Biochemist: The target is archaeal elongation factor 1-beta, a nucleotide exchange factor in translation, and the binder is a nanobody.

Target sequence: MGNVLVILRILPNSPDVDLDQLMERVKKTLPEKIVVREYKKEDMAFGLKSILVGLTMPDEEGYTETLEDKIRNVEGVEDITIENITRIL

Starting nanobody: QVKLQESGGGLVQPGESLTLSCAVSVRKLTPNNSGWYRQAPGKQREMVASIVGEVLKIYLDSVKGRFTVSRDNTKNTVKLQMNSLKPEDTAIYYCNANFQKKGKAEPYWGQGTQVTVSS

In silico complex, binder last:
Amino acid sequence: MGNVLVILRILPNSPDVDLDQLMERVKKTLPEKIVVREYKKEDMAFGLKSILVGLTMPDEEGYTETLEDKIRNVEGVEDITIENITRIL
Amino acid sequence: QVKLQESGGGLVQPGESLTLSCAVSVRKLTPNNSGWYRQAPGKQREMVASIVGEVLKIYLDSVKGRFTVSRDNTKNTVKLQMNSLKPEDTAIYYCNANFQKKGKAEPYWGQGTQVTVSS
């Protein structure tokens, strides 16, 4: 069974966004096989925070695009950046 | 050349603790992420813990709460504190570090250190 660990960063569109609630919306939009393992809030500039996320998903075609599309459309998300993909199997 | 060297493995009783250490011999480079994998006889290698920066830590479910991964950038080492060890934790433990450039992923592995928890 091939799995990958994805490290990505979510940029909220406002400092007023509740980041824990944002992550609950992210978890709800993701397919069952994409599992959020952990996340941390990090300070950015001008009072804005970002979310560094570690998740696992199958090492199969289409999952990266699905991940990006689903998260980008979540209310409160300005953008996402995939920082690393590592095979864990 | 990147070189990873594990240490700290050994034979212990159930419930005891071990600390694994991995020295990363790369001057002036910090890996994008580092971690520990393990492989028991007849099983596939599995991720045990991964650390990104010094803040995001991801663990295999069966070790969460018992194992802690950390990184000391001053000494360029990655550590795995293993508490409450169980016989099912018996495996060869490998240190991993990943160095990323845009468009390239470069994984590096140590040679492994044996951890044996008696039954």

Where is the site?

Structural biologist: It lies mainly on the target's beta strands, where hydrophobic L5, I7 and L52 are flanked by R37 to K40 and by the C-terminal stretch, I82 to L89. All structures and binding effects here are computed, not measured. Numbering is sequential along each chain, not by an antibody scheme.

Biochemist: What does I58→R do in the nanobody's CDR2?

Structural biologist: It is predicted to weaken binding sharply. The isoleucine rests against target L5, R37 and G54, whereas the arginine variant has no reliable pose. A long, positive side chain probably suits neither the hydrophobic surface nor the neighbouring R37.

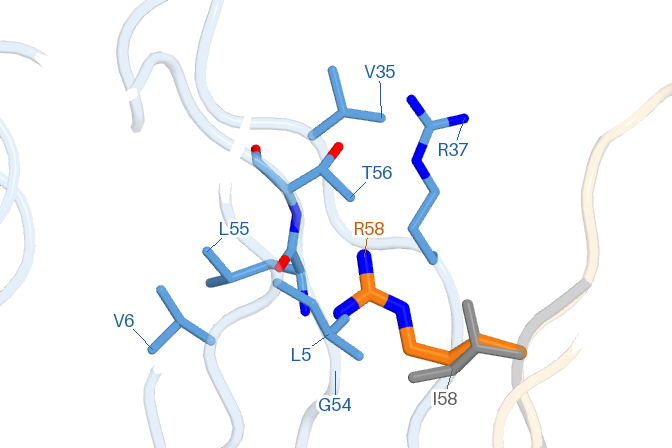
I58→R overlaid on the earlier pose near target L5, R37 and G54, with the old side chain gray, the new one orange and target residues blue. The close-ups each come from a single predicted structure, whose polar contacts are dashed; the discussion ignores those that don't recur across predictions.

Biochemist: And I58→Y?

Structural biologist: That is predicted to be strongly deleterious too, again without a dependable pose. Tyrosine is uncharged, so the spot over target G54 may also limit size or shape.

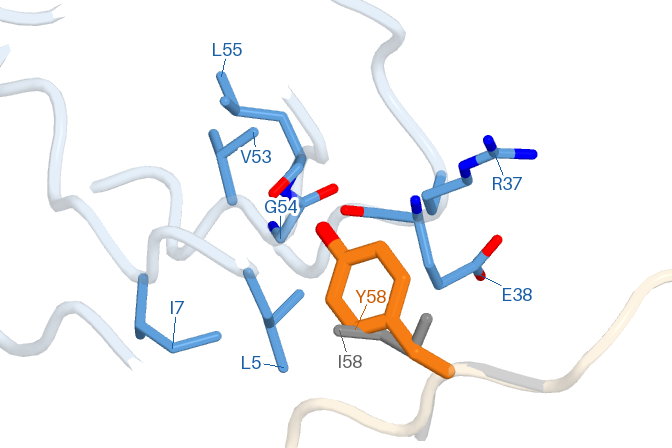
I58→Y overlaid on the earlier pose near target L5, R37 and G54.

Biochemist: What about N33→H + K57→N, in CDR1 and CDR2?

Structural biologist: Predicted binding weakens. Originally, binder N33 hydrogen-bonds to target N84, and binder K57 only grazes target E38. The variant cannot be placed with confidence, and the two mutations cannot be judged separately.

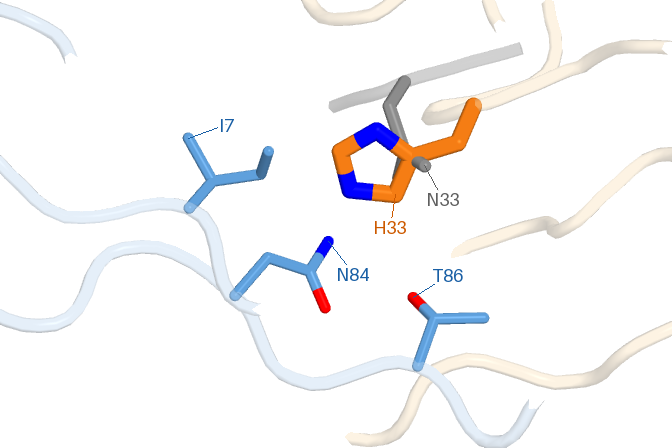
N33→H with target I7, N84 and T86.

Biochemist: How does I58→Y + Q100→Y fare?

Structural biologist: It is predicted to weaken binding greatly, and its pose is uncertain. Binder Q100, in CDR3, starts out just brushing target N84. Since I58→Y alone gives a large loss, this says little about tyrosine at 100.

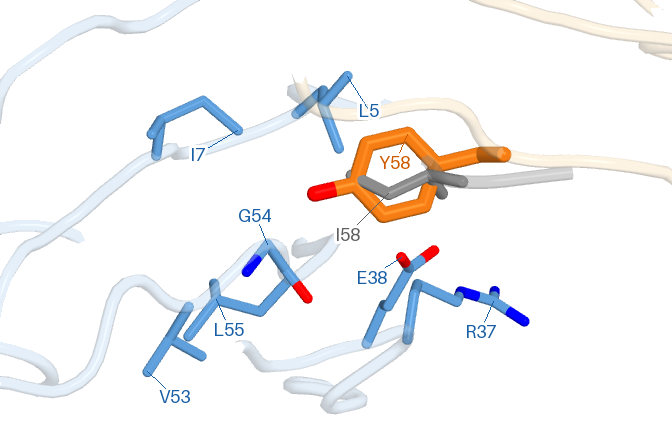
I58→Y with target L5, R37 and G54.

Biochemist: What happens with V52→G in CDR2?

Structural biologist: The mutation is predicted to be deleterious. Valine leans on target I7, while glycine scarcely reaches target L52. Some contacts appear elsewhere, but binder I58 and D61 lose their hold on target R37, including the D61 salt bridge. Removing the side chain probably leaves hydrophobic surface uncovered and lets the binder shift.

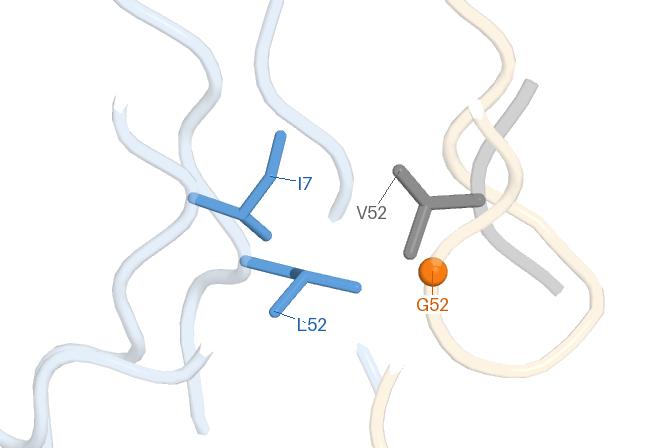
V52→G with target I7 and L52.

Biochemist: And Q100→M?

Structural biologist: It is predicted to be neutral. Glutamine's contact with target N84 is marginal, and methionine makes no lasting contact, so little seems to be lost or gained.

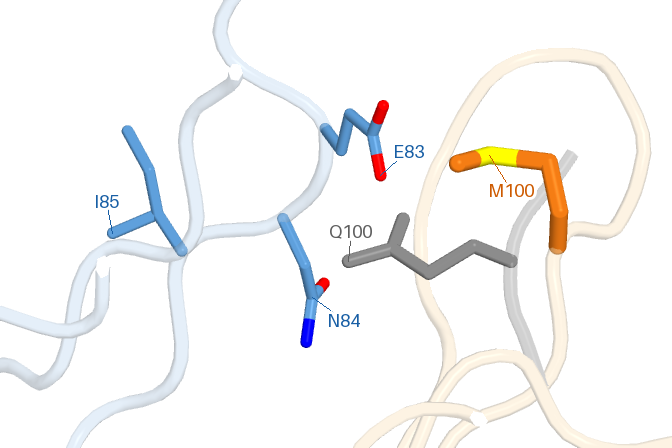
Q100→M with target E83, N84 and I85.

Biochemist: What comes of E54→P + K57→T, both in CDR2?

Structural biologist: Together they are predicted to weaken binding, and no trustworthy pose emerges. Binder E54 has no steady target contact and K57 hardly any, so the contacts do not explain it. Proline might distort the loop, but its effect is not isolated.

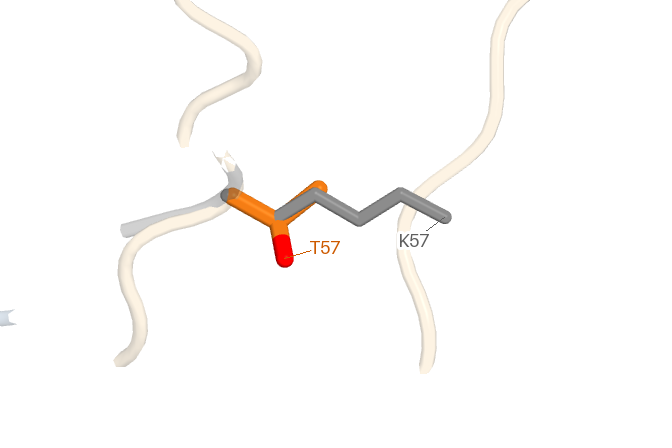
K57→T, with no target residue close enough to draw.

Biochemist: What does K57→Y do by itself?

Structural biologist: The prediction is weaker binding. Tyrosine skims target E38 just as lysine does, while the hydrogen bond from binder N33 to target N84 disappears. The effect may be indirect, or reflect losing a positive charge near E38.

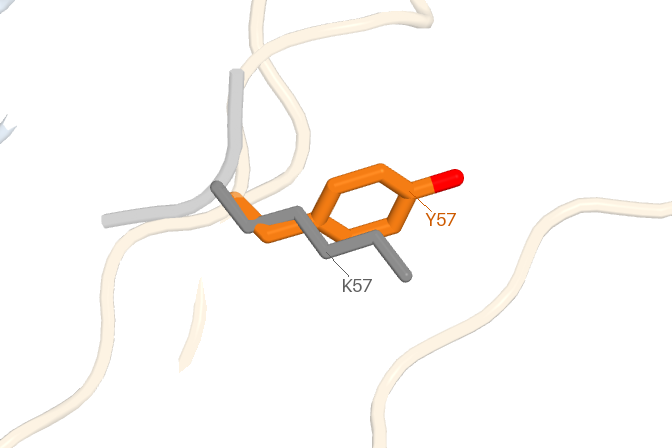
K57→Y, with no target residue near enough to be shown.

Biochemist: What about A105→N in CDR3?

Structural biologist: It is predicted to strengthen binding greatly. Alanine has no stable contact, whereas asparagine hydrogen-bonds to target N84. Binder framework residue M47 also gains a backbone-to-backbone hydrogen bond with target I88. The amide, able to both donate and accept hydrogen bonds, plausibly helps seat the binder along this polar strand. This becomes the best design so far.

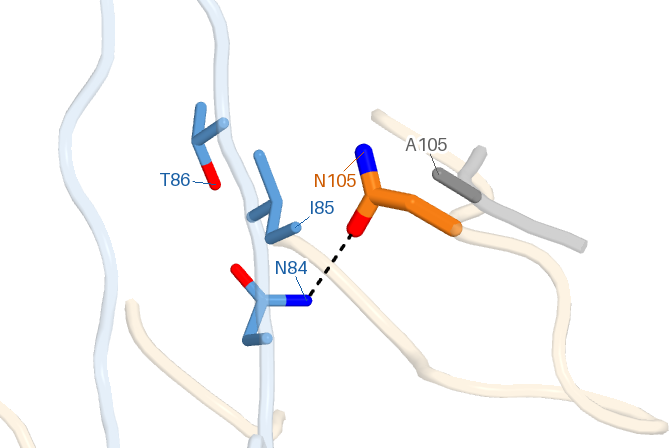
A105→N with target N84, I85 and T86.

Biochemist: On that background, what does N33→L do?

Structural biologist: It is predicted to be beneficial. Asparagine here hydrogen-bonds to target N84 and T86; leucine lies against both and also reaches target L5 and I7. Binder N32 loses its packing against target N84, and binder Q100 its hydrogen bond there, but covering hydrophobic surface apparently outweighs those costs. The best design so far now carries A105→N + N33→L.

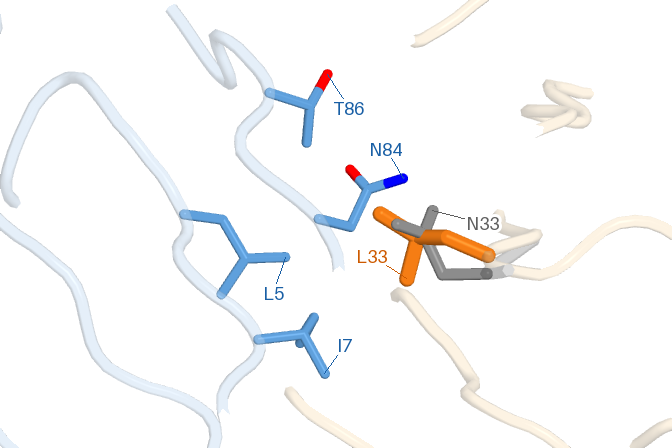
N33→L with target L5, I7, N84 and T86.

Biochemist: And adding V52→D?

Structural biologist: That is predicted to weaken binding. Valine touches target I7 and L52, whereas aspartate gives up that packing and sits near target E83, where the like charges probably repel. Among other shifts, binder L33 loses target L5, and binder Y37 loses its hydrogen bond to the backbone of target R87.

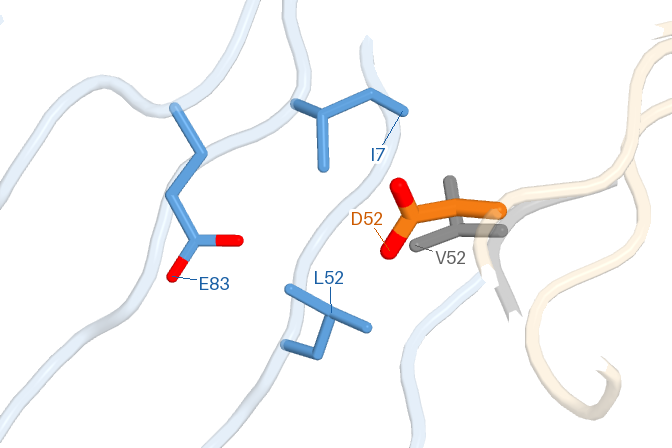
V52→D with target I7, L52 and E83.

Biochemist: How about L56→Y in CDR2?

Structural biologist: A large drop in binding is predicted. Leucine nestles among target E38, Y39, K40 and L52, and with tyrosine there is no credible pose. The longer, rigid side chain may not fit that space.

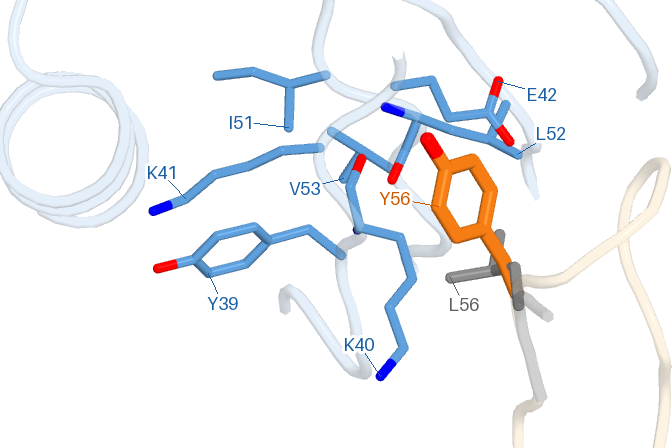
L56→Y overlaid on the earlier pose near target Y39, K40 and L52.

Biochemist: What does I58→K give?

Structural biologist: It is predicted to be strongly deleterious. Isoleucine's contacts with target L5, R37 and G54 give way to an unresolved pose. As with arginine, a positive charge beside R37 and the loss of a compact hydrophobic group are likely causes.

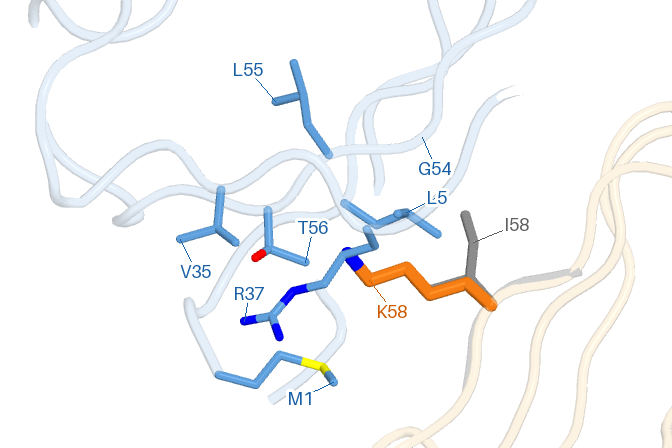
I58→K overlaid on the earlier pose near target L5, R37 and G54.

Biochemist: What about V52→F + Q100→Y?

Structural biologist: The pair is predicted to strengthen binding. Phenylalanine keeps valine's contacts with target I7 and L52 and extends to E83. Tyrosine lies along target I82, E83, N84 and I85, where glutamine only brushes E83 and N84. Binder L56 trades target K40 for I7 and V53, and binder I58 adds target E38. Both rings plausibly cover more surface, though neither can be credited alone. Both are kept in the best design so far.

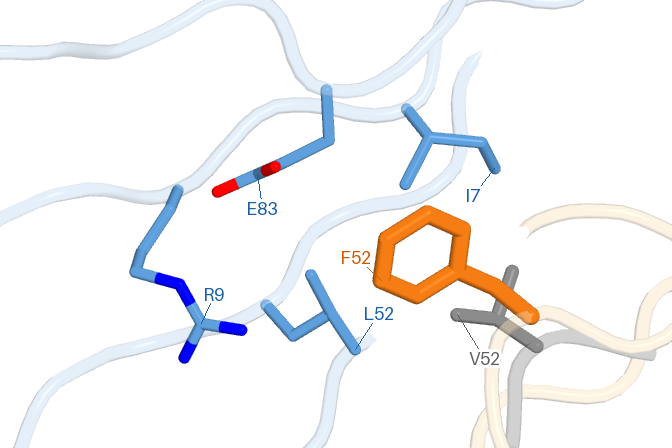
V52→F with target I7, R9, L52 and E83.

Biochemist: From there, what does N32→E + I58→L do?

Structural biologist: Binding is predicted to weaken. Binder N32, in CDR1, hydrogen-bonds to target N84 and the backbone of E83; glutamate loses those bonds and brings a like charge near E83. Leucine at 58 keeps target L5, R37 and G54 but not E38, and binder M47 loses its backbone bond to target I88. Repulsion is a plausible cause, but the leucine may contribute.

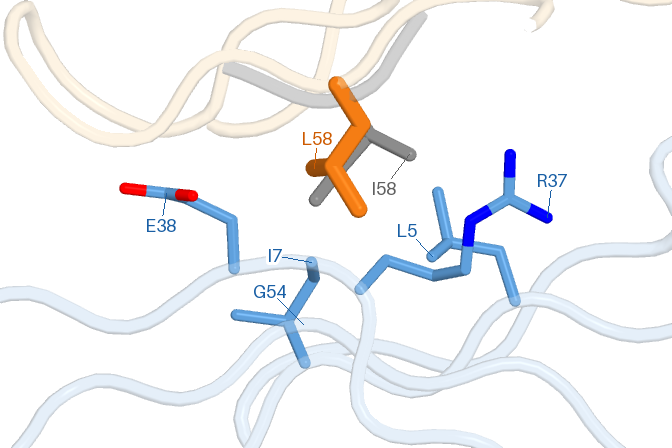
I58→L with target L5, R37, E38 and G54.

Biochemist: And F52→R + I58→E?

Structural biologist: This variant is predicted to weaken binding severely, and it has no convincing pose. In principle the new charges could pair with target E83 and R37. But they replace side chains covering target I7, L52 and L5, and burying charge there is probably costly. Either or both could be responsible.

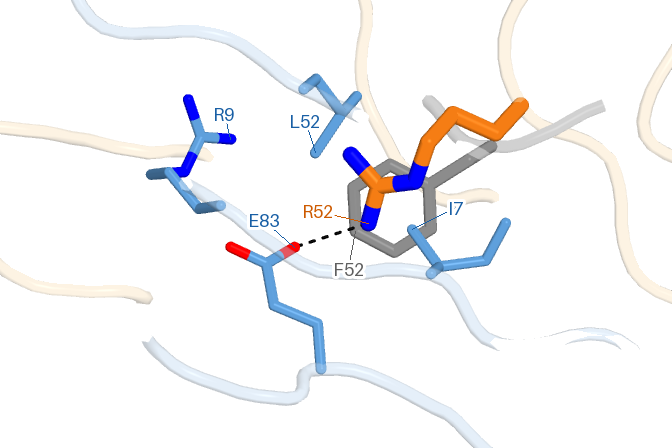
F52→R with target I7, R9, L52 and E83.

Biochemist: How does L33→I + F52→Y compare?

Structural biologist: It is predicted to be deleterious. Isoleucine keeps target L5 and I7 but loses N84, while tyrosine keeps target I7 and L52 and hydrogen-bonds to E83. Binder D61 regains its salt bridge to target R37, yet binder N32, Y37 and M47 lose hydrogen bonds to the backbone of target E83, R87 and I88, respectively. Even these conservative changes seem to unsettle the fit along the C-terminal stretch.

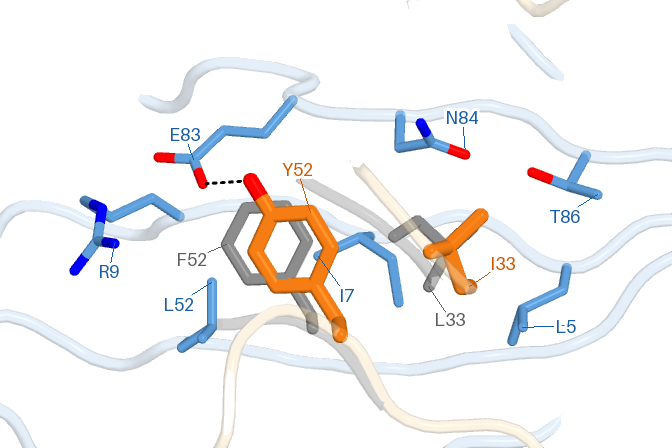
L33→I + F52→Y with target L5, I7, L52, E83 and N84.

Biochemist: And L33→E + F52→L?

Structural biologist: Predicted binding weakens dramatically. Glutamate at 33 touches target N84 but no longer L5 or I7, and leucine at 52 retains target I7 and L52 but not E83. Binder N32 and Y37 also lose their hydrogen bonds to the target. A charge beside the hydrophobic patch is the likelier culprit, although this variant does not isolate it.

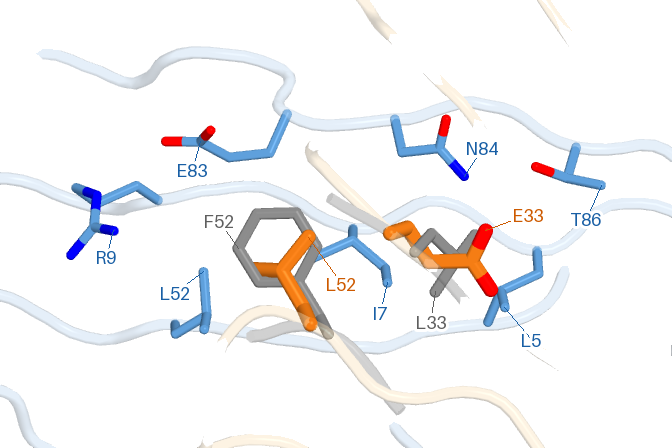
L33→E + F52→L with target L5, I7, L52, E83 and N84.

Biochemist: Which design is best overall?

Structural biologist: The one with N33→L + V52→F + Q100→Y + A105→N. It is predicted to bind far more strongly than the starting nanobody, and its modelled interface is confident.

Final sequence: QVKLQESGGGLVQPGESLTLSCAVSVRKLTPNLSGWYRQAPGKQREMVASIFGEVLKIYLDSVKGRFTVSRDNTKNTVKLQMNSLKPEDTAIYYCNANFYKKGKNEPYWGQGTQVTVSS

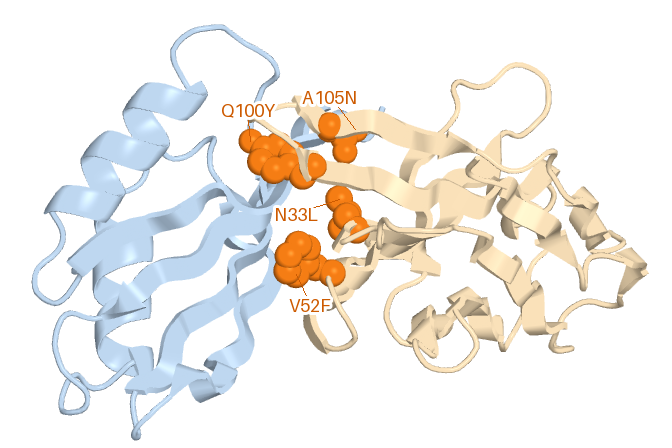
The whole final complex, with the target pale blue, the binder pale orange and side chains that differ from the start as orange spheres.

Biochemist: So what does this target want from a binder?

Structural biologist: The predictions favor hydrophobic cover over target L5, I7 and L52, supplied by binder L33, F52, L56 and I58. Shape seems to matter, since an aromatic ring is accommodated at 52, while 56 and 58 do best with their original branched aliphatic side chains.

Along the target's C-terminal stretch, they favor hydrogen bonds alongside packing. Binder N32 bonds to target N84 and the E83 backbone, and binder N105 bonds to target T86 in the final model, with binder Y100 lying across target I82 to I85. Framework Y37 and M47 engage the backbone of target R87 and I88, respectively, and both rest against I88.

They disfavor tyrosine at binder positions 56, 57 and 58, positive charge at 58, and glycine or aspartate at 52. Acidic residues at binder 32 and 33 also look unfavorable, though they appear only in paired mutations. Above all, the predictions favor keeping charge off the hydrophobic patch and negative charge away from target E83.